Mutational series of a minibinder against a NYN domain-containing protein

The target was a NYN domain-containing protein from Hyphomicrobiales.

Target sequence: MSDVINAVGLPAAHGGLGAAVSLRAAVYIDGFNLYHAVDNLGVPHLKWVNYDALSKRIIRRDETLVRVVWCTAVNTKNVAKMLRWREFRKAQLSVGVVCAEGHFVEEPRRCHDGHDYLHPTEKAGDVNLAIHLISDAHMDRFDVAYLVTADSDQVATAKMFRERFHDKQIISVAPPGRSHSKEILPHVHDTRSIEQATIEACQFEGAVIIVNGERVAKRPPQYAPPEPAAVQISN

Starting binder sequence: SDLYRDDDRRSSANRRENMRDTREFLEGAFALAERSGTNRPAEYADELFLNGRDPGLTLGERLRRIIREAAAQDALDRRRGLH

Predicted starting complex, target first:
Amino acid sequence: MSDVINAVGLPAAHGGLGAAVSLRAAVYIDGFNLYHAVDNLGVPHLKWVNYDALSKRIIRRDETLVRVVWCTAVNTKNVAKMLRWREFRKAQLSVGVVCAEGHFVEEPRRCHDGHDYLHPTEKAGDVNLAIHLISDAHMDRFDVAYLVTADSDQVATAKMFRERFHDKQIISVAPPGRSHSKEILPHVHDTRSIEQATIEACQFEGAVIIVNGERVAKRPPQYAPPEPAAVQISN
Amino acid sequence: SDLYRDDDRRSSANRRENMRDTREFLEGAFALAERSGTNRPAEYADELFLNGRDPGLTLGERLRRIIREAAAQDALDRRRGLH
Repeated sequence: MSDVINAVGLPAAHGGLGAAVSLRAAVYIDGFNLYHAVDNLGVPHLKWVNYDALSKRIIRRDETLVRVVWCTAVNTKNVAKMLRWREFRKAQLSVGVVCAEGHFVEEPRRCHDGHDYLHPTEKAGDVNLAIHLISDAHMDRFDVAYLVTADSDQVATAKMFRERFHDKQIISVAPPGRSHSKEILPHVHDTRSIEQATIEACQFEGAVIIVNGERVAKRPPQYAPPEPAAVQISN
Repeated sequence: SDLYRDDDRRSSANRRENMRDTREFLEGAFALAERSGTNRPAEYADELFLNGRDPGLTLGERLRRIIREAAAQDALDRRRGLH
């Protein structure tokens, strides 16, 4: 049997090389929090963000991005908003982003006469994010988790992570124009901040996203970048 | 907001309540996974978020119910496995 060894005597595809050298990074995005931070930049077309591209810019250079989970929930009767959200979701799915959709959970509210009624309460986004991040850590799907939010919603999540996963890292990532939660800082290994220039570099390109010859999503007109000035062809 | 309801904000009190309920859920799910040798937290989450099936329960009540039902099933499975 040939012991075909490369020039330096090592098997080229031998296991252990990738696992020992490159940490696996996963990015968990609080969709509401990130969207509003980008909206607050005051540049409408920047909201058409490619979350996979953004995640690749967030992680360390020596890490491999293995998972992007976008936690979001929408409960609206406004048809135009719903259709825009569906296009945005299809765009994210087209680049491999996992959409962890929460739904509004109806909760009882008590009237003063003792009867209950159901009230829709948005609890799914932050709960769903926590469950996916911690479950993925338990399943050993990553070595480093990047938690994209500016709010203290996830302080308990970070604390539980540190108590249970001593050989993994969790990193707080501040959306553009936002500060890290003061309460989360003692419970994370490191911090990163997303700059507006990073958002500018991480847009879906073009008005239509095409995968394998099929149109999978269309950019809503309000996210269209300003057209450049017409170029005069000189002769 | 172009994508979200105008009232999609979360209050600080609502956030703290959500995270307390999530911590209880995850602790229960991990205890079951350690005993059964299976990982179920994401599967339990899918049940929570499918279709809003438990009208009349708070989020915390739903989470606790899911863990109770999973624990009962695990106990049944362990008795059958013990022969």

All structures and changes in binding described here were predicted, not measured.

The first mutation, L to I at position 26, was predicted to compromise affinity relative to the starting design, which served as the reference. In binder helix 1, L26 had packed against target I131, I134 and M160. The candidate could not be placed reliably on the target, so its contacts were unknown. Because isoleucine is similarly hydrophobic but branches nearer the backbone, shape or helix stability may have mattered.

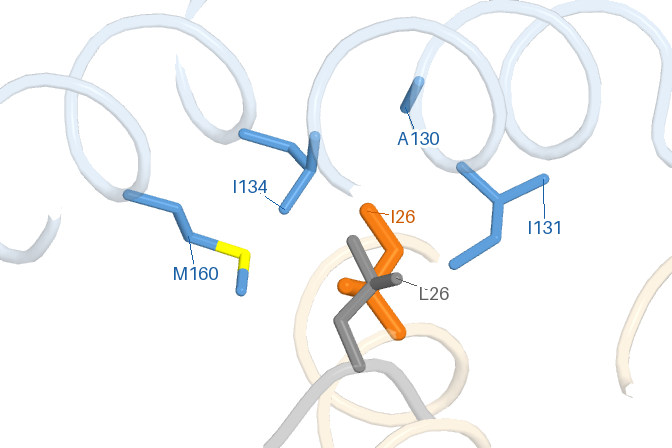
L to I at binder position 26, with the old side chain gray, the new one orange, and target I131, I134 and M160 blue. The close-ups each come from a single predicted structure, whose polar contacts are dashed; the description keeps to bonds found in a majority of the models.

Versus the reference, the candidate with R to Y at position 5 was predicted to bind about equally well. In the binder's N-terminal loop, R5 had touched target N75 and T76 and hydrogen-bonded to the N75 backbone; tyrosine only grazed target F104. Binder S1 and D2 also lost contacts, suggesting that these interactions contributed little. The mutation was not kept.

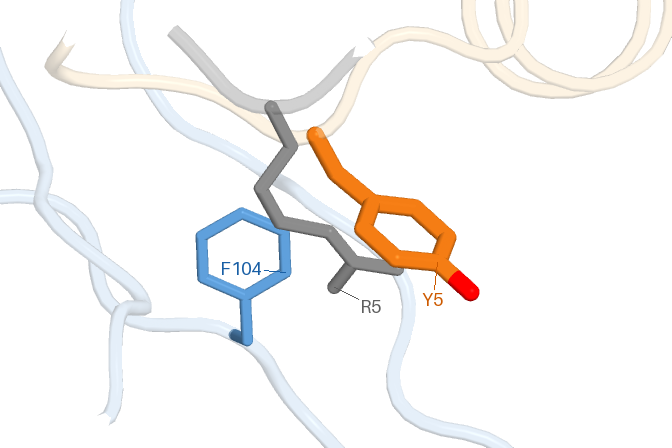
R to Y at binder position 5 near target F104, with the old binder overlaid on the new pose.

With E to F at position 27, the binder was expected to bind worse, and the reference stood. E27, in helix 1, had rested against target M160. Phenylalanine might seem a suitable partner for methionine, but no dependable binding arrangement emerged, leaving the loss unexplained.

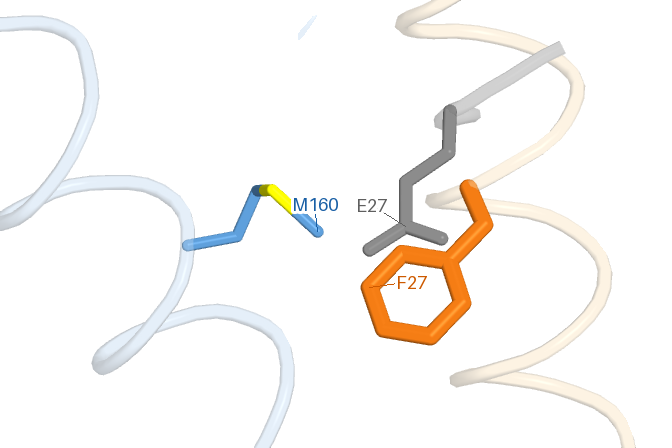
E to F at binder position 27, beside target M160.

Combining R to L at position 10, M to E at position 19 and R to N at position 62 was harmful to predicted binding. Binder loop residue R10 had formed salt bridges with target D30, E122 and D153, M19 in helix 1 had packed against target D153 and A156, and R62 in helix 3 had been peripheral. Removing positive charge and adding negative charge beside this acidic patch may have been unfavorable. However, the new pose was uncertain and no mutation could be blamed individually. None was retained.

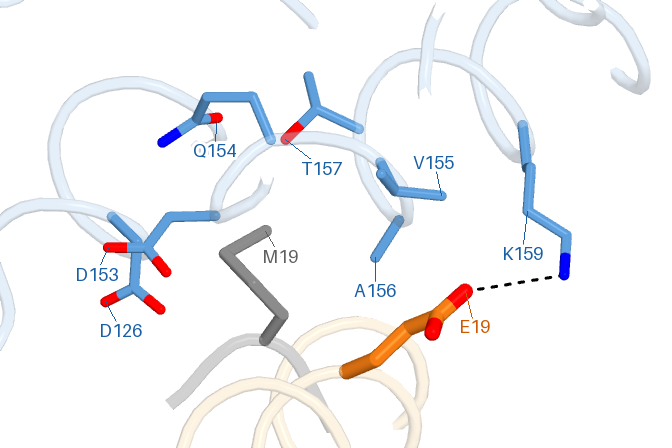
M to E at binder position 19, with target residues including D126, D153 and A156.

For R to M at position 23, modelled binding improved. In helix 1, arginine had touched target M160 and formed a salt bridge with target E163; methionine instead packed against target A156, T157 and M160. This broader nonpolar contact plausibly outweighed the lost charge pair. Among other adjustments, binder E27 replaced E34 as the salt-bridge partner of target R164. This candidate became the reference.

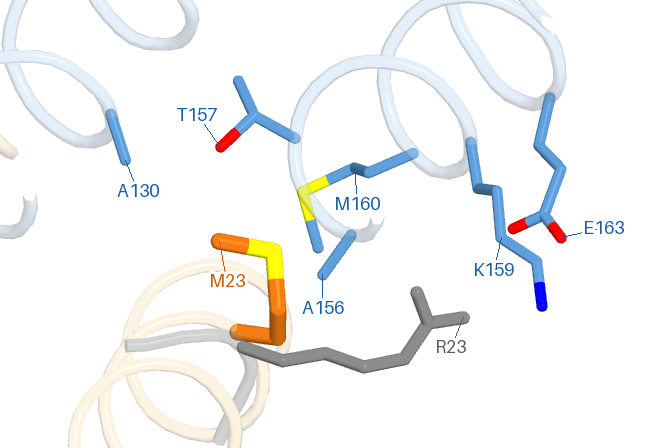
R to M at binder position 23, with target A156, T157, M160 and E163.

The candidate with F to W at position 25 was computed to bind far worse and was set aside. F25, in helix 1, had lain against target I131. The larger indole ring may not have fitted there, although no trustworthy pose was available to confirm this.

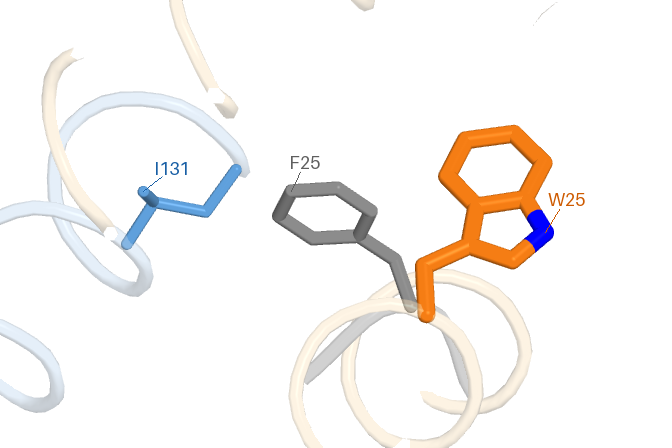
F to W at binder position 25, beside target I131.

Together, E to S at position 34, A to T at position 42 and G to Y at position 56 severely compromised predicted affinity. Binder A42, in helix 2, had made a backbone hydrogen bond to target S135, loop residue G56 had brushed target E106, and E34 in helix 1 had lacked a stable partner. None of the replacements held a persistent contact, and the binder shifted, bringing its I66 against target I131 and H132. The individual effects could not be separated, and all three mutations were dropped.

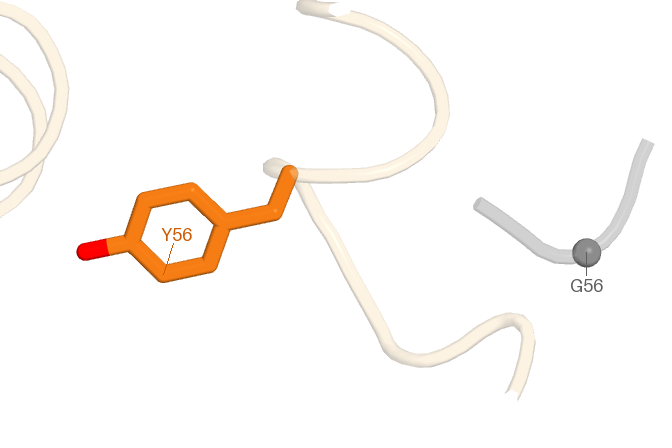
G to Y at binder position 56, with the old binder overlaid on the new pose.

Against the reference, the candidate with D to V at position 46 was predicted to be much the stronger binder. In helix 2, aspartate had scarcely reached target H132, whereas valine packed against target I131 and S135. Binder F30 also gained contact with target M160, and binder N39 a hydrogen bond to target H138. Valine probably covered this largely nonpolar surface without the cost of burying a charge. The candidate became the reference.

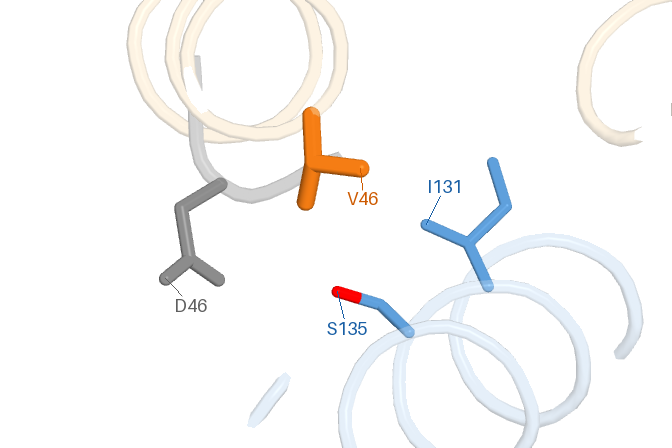
D to V at binder position 46 near target I131 and S135, with the old binder overlaid on the new pose.

With R to D at position 5, the binder was expected to bind about as before. The loop arginine had touched target N75 and sat near the similarly charged target K77. Aspartate hydrogen-bonded to target T76 and formed a salt bridge with target K81, while binder D8 lost contact with target F32. The better charge match brought no evident advantage and was not adopted.

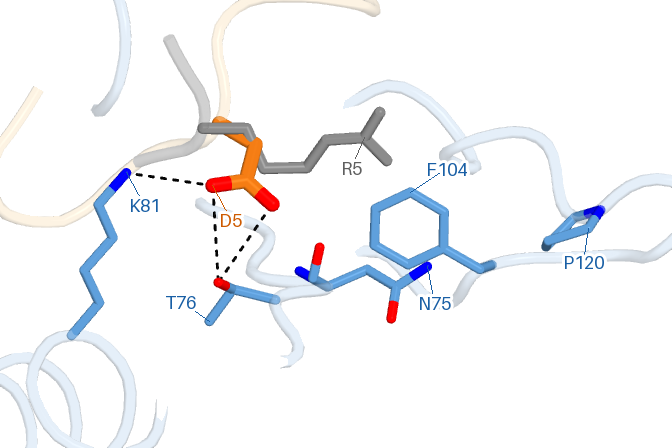
R to D at binder position 5, with target N75, T76 and K81.

The combination of R to A at position 9, A to F at position 42 and L to M at position 63 was beneficial to predicted binding. In this reference, binder A42 had only skimmed target H138; phenylalanine packed against both H138 and target S135. Binder positions 9, in the loop, and 63, in helix 3, went from no stable contact to marginal ones. The aromatic packing offered a plausible explanation, but no candidate isolated it. All three mutations entered the reference.

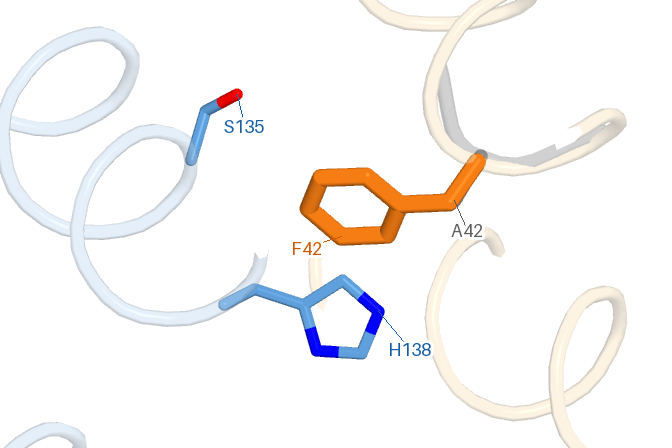
A to F at binder position 42, with target S135 and H138.

For E to L at position 43, computed binding held steady. Both side chains packed from helix 2 against target M139, suggesting that the nonpolar stem of glutamate already sufficed. A regained salt bridge between binder E34 and target R164 made no apparent difference, and the reference was unchanged.

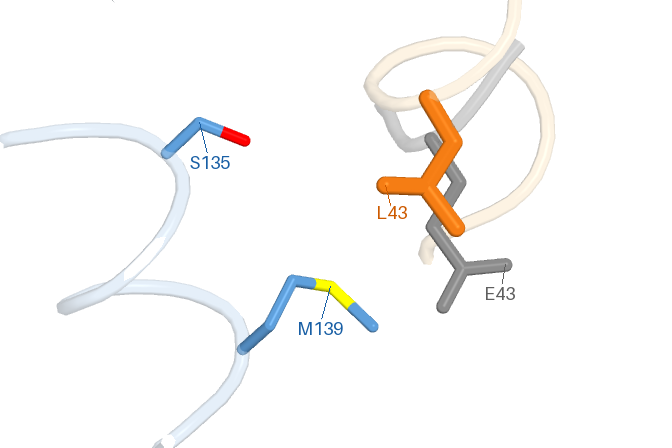
E to L at binder position 43, with target S135 and M139.

The candidate with Y to Q at position 4 bound about as well in the model. The loop tyrosine had packed against target F32 and Y35 and hydrogen-bonded to target T72 and, through its backbone, K81. Glutamine made only glancing contacts. The pose shifted, perhaps compensating as binder L3 and R5 reached target F32 and R5 paired with target D151. The reference kept Y4.

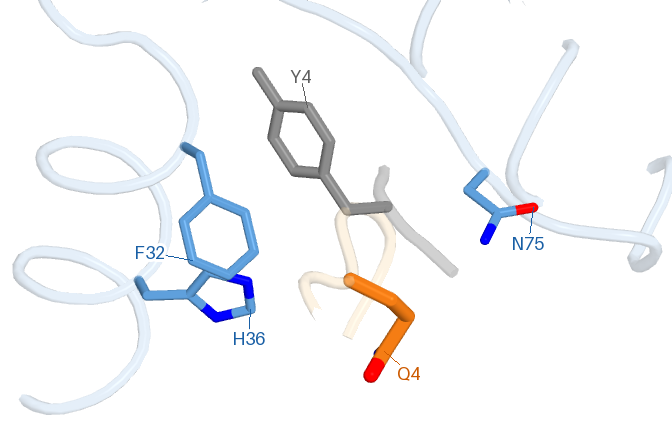
Y to Q at binder position 4 near target F32, H36 and N75, with the old binder overlaid on the new pose.

Mutating L to Y at position 3 spared predicted affinity. The loop leucine had nestled among target Y35, R84, W85 and F88; in a shifted pose, tyrosine met target F32, Y35 and W85. This aromatic patch apparently accommodated either side chain, and L3 was retained.

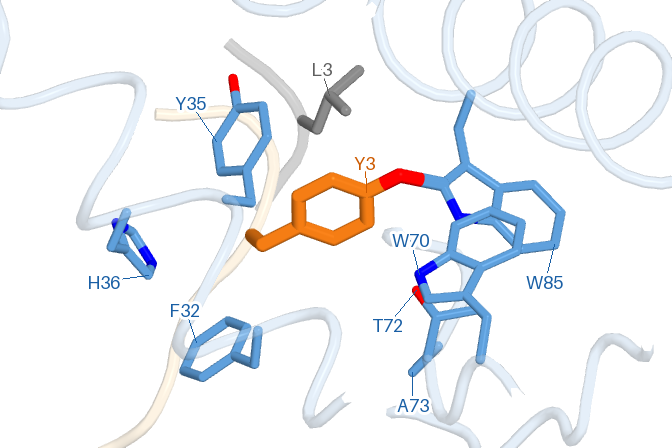
L to Y at binder position 3 near target F32, Y35 and W85, with the old binder overlaid on the new pose.

Versus the reference, the candidate with D to E at position 7, N to E at position 39 and L to Q at position 50 was predicted to be a comparable binder. Loop position 7 lost a faint contact with target H119. In helix 2, E39 preserved the hydrogen bond to target H138 and packing against target M139, while Q50 exchanged packing against target H132 for a hydrogen bond. Keeping the same partners may have explained the tolerance. None was carried forward.

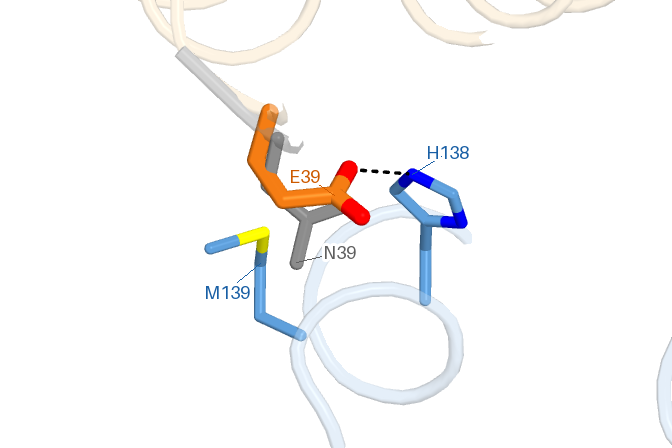
N to E at binder position 39, with target H138 and M139.

With M to I at position 23, predicted binding held level. Isoleucine kept contact with target A156 and M160 but not T157, and binder E27 lost its salt bridge to target R164. Either hydrophobic side chain appeared adequate, and M23 stayed.

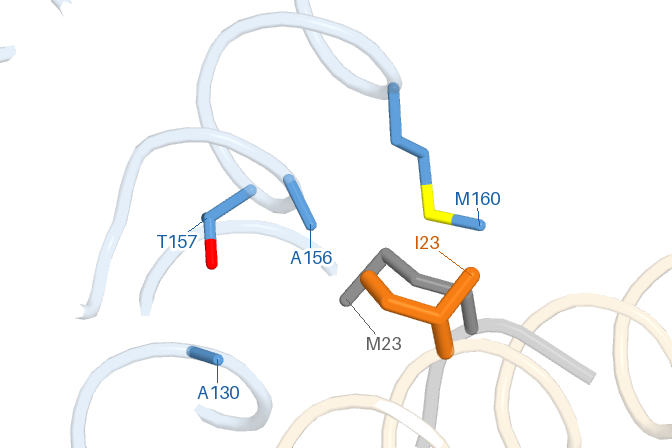
M to I at binder position 23, with target A156, T157 and M160.

The best design overall carried A9, M23, F42, V46 and M63. Its interface was modelled with confidence, and it was predicted to bind far better than the starting design.

Its sequence: SDLYRDDDARSSANRRENMRDTMEFLEGAFALAERSGTNRPFEYAVELFLNGRDPGLTLGERMRRIIREAAAQDALDRRRGLH

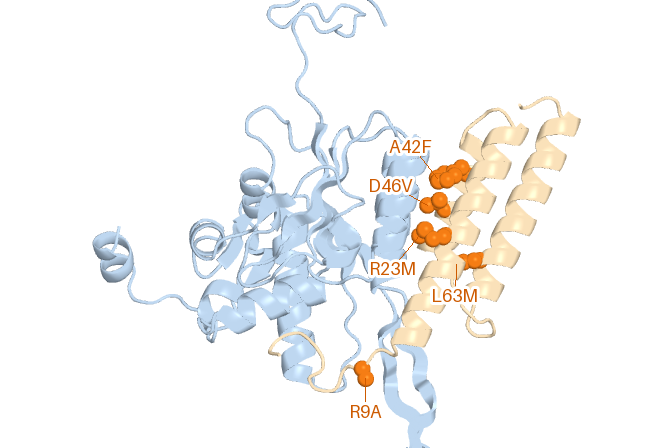
The final complex, with the target pale blue, the binder pale orange and side chains differing from the start as orange spheres.

Overall, the predictions favored well-fitted hydrophobic side chains from binder helices 1 and 2 against the target helices bearing I131, I134, S135, A156 and M160. On the binder, this meant valine rather than aspartate at 46, methionine or isoleucine rather than arginine at 23, phenylalanine at 25 and leucine at 26. Phenylalanine at 42 was favored only as part of a combination. The binder's N-terminal loop contacted the target extensively but tolerated the replacements tried at 3, 4 and 5, and added salt bridges did not reliably help. The predictions argued against tryptophan at 25, isoleucine at 26 and phenylalanine at 27, against the combination of S34, T42 and Y56, and, more tentatively, against making the binder more negative near target D153.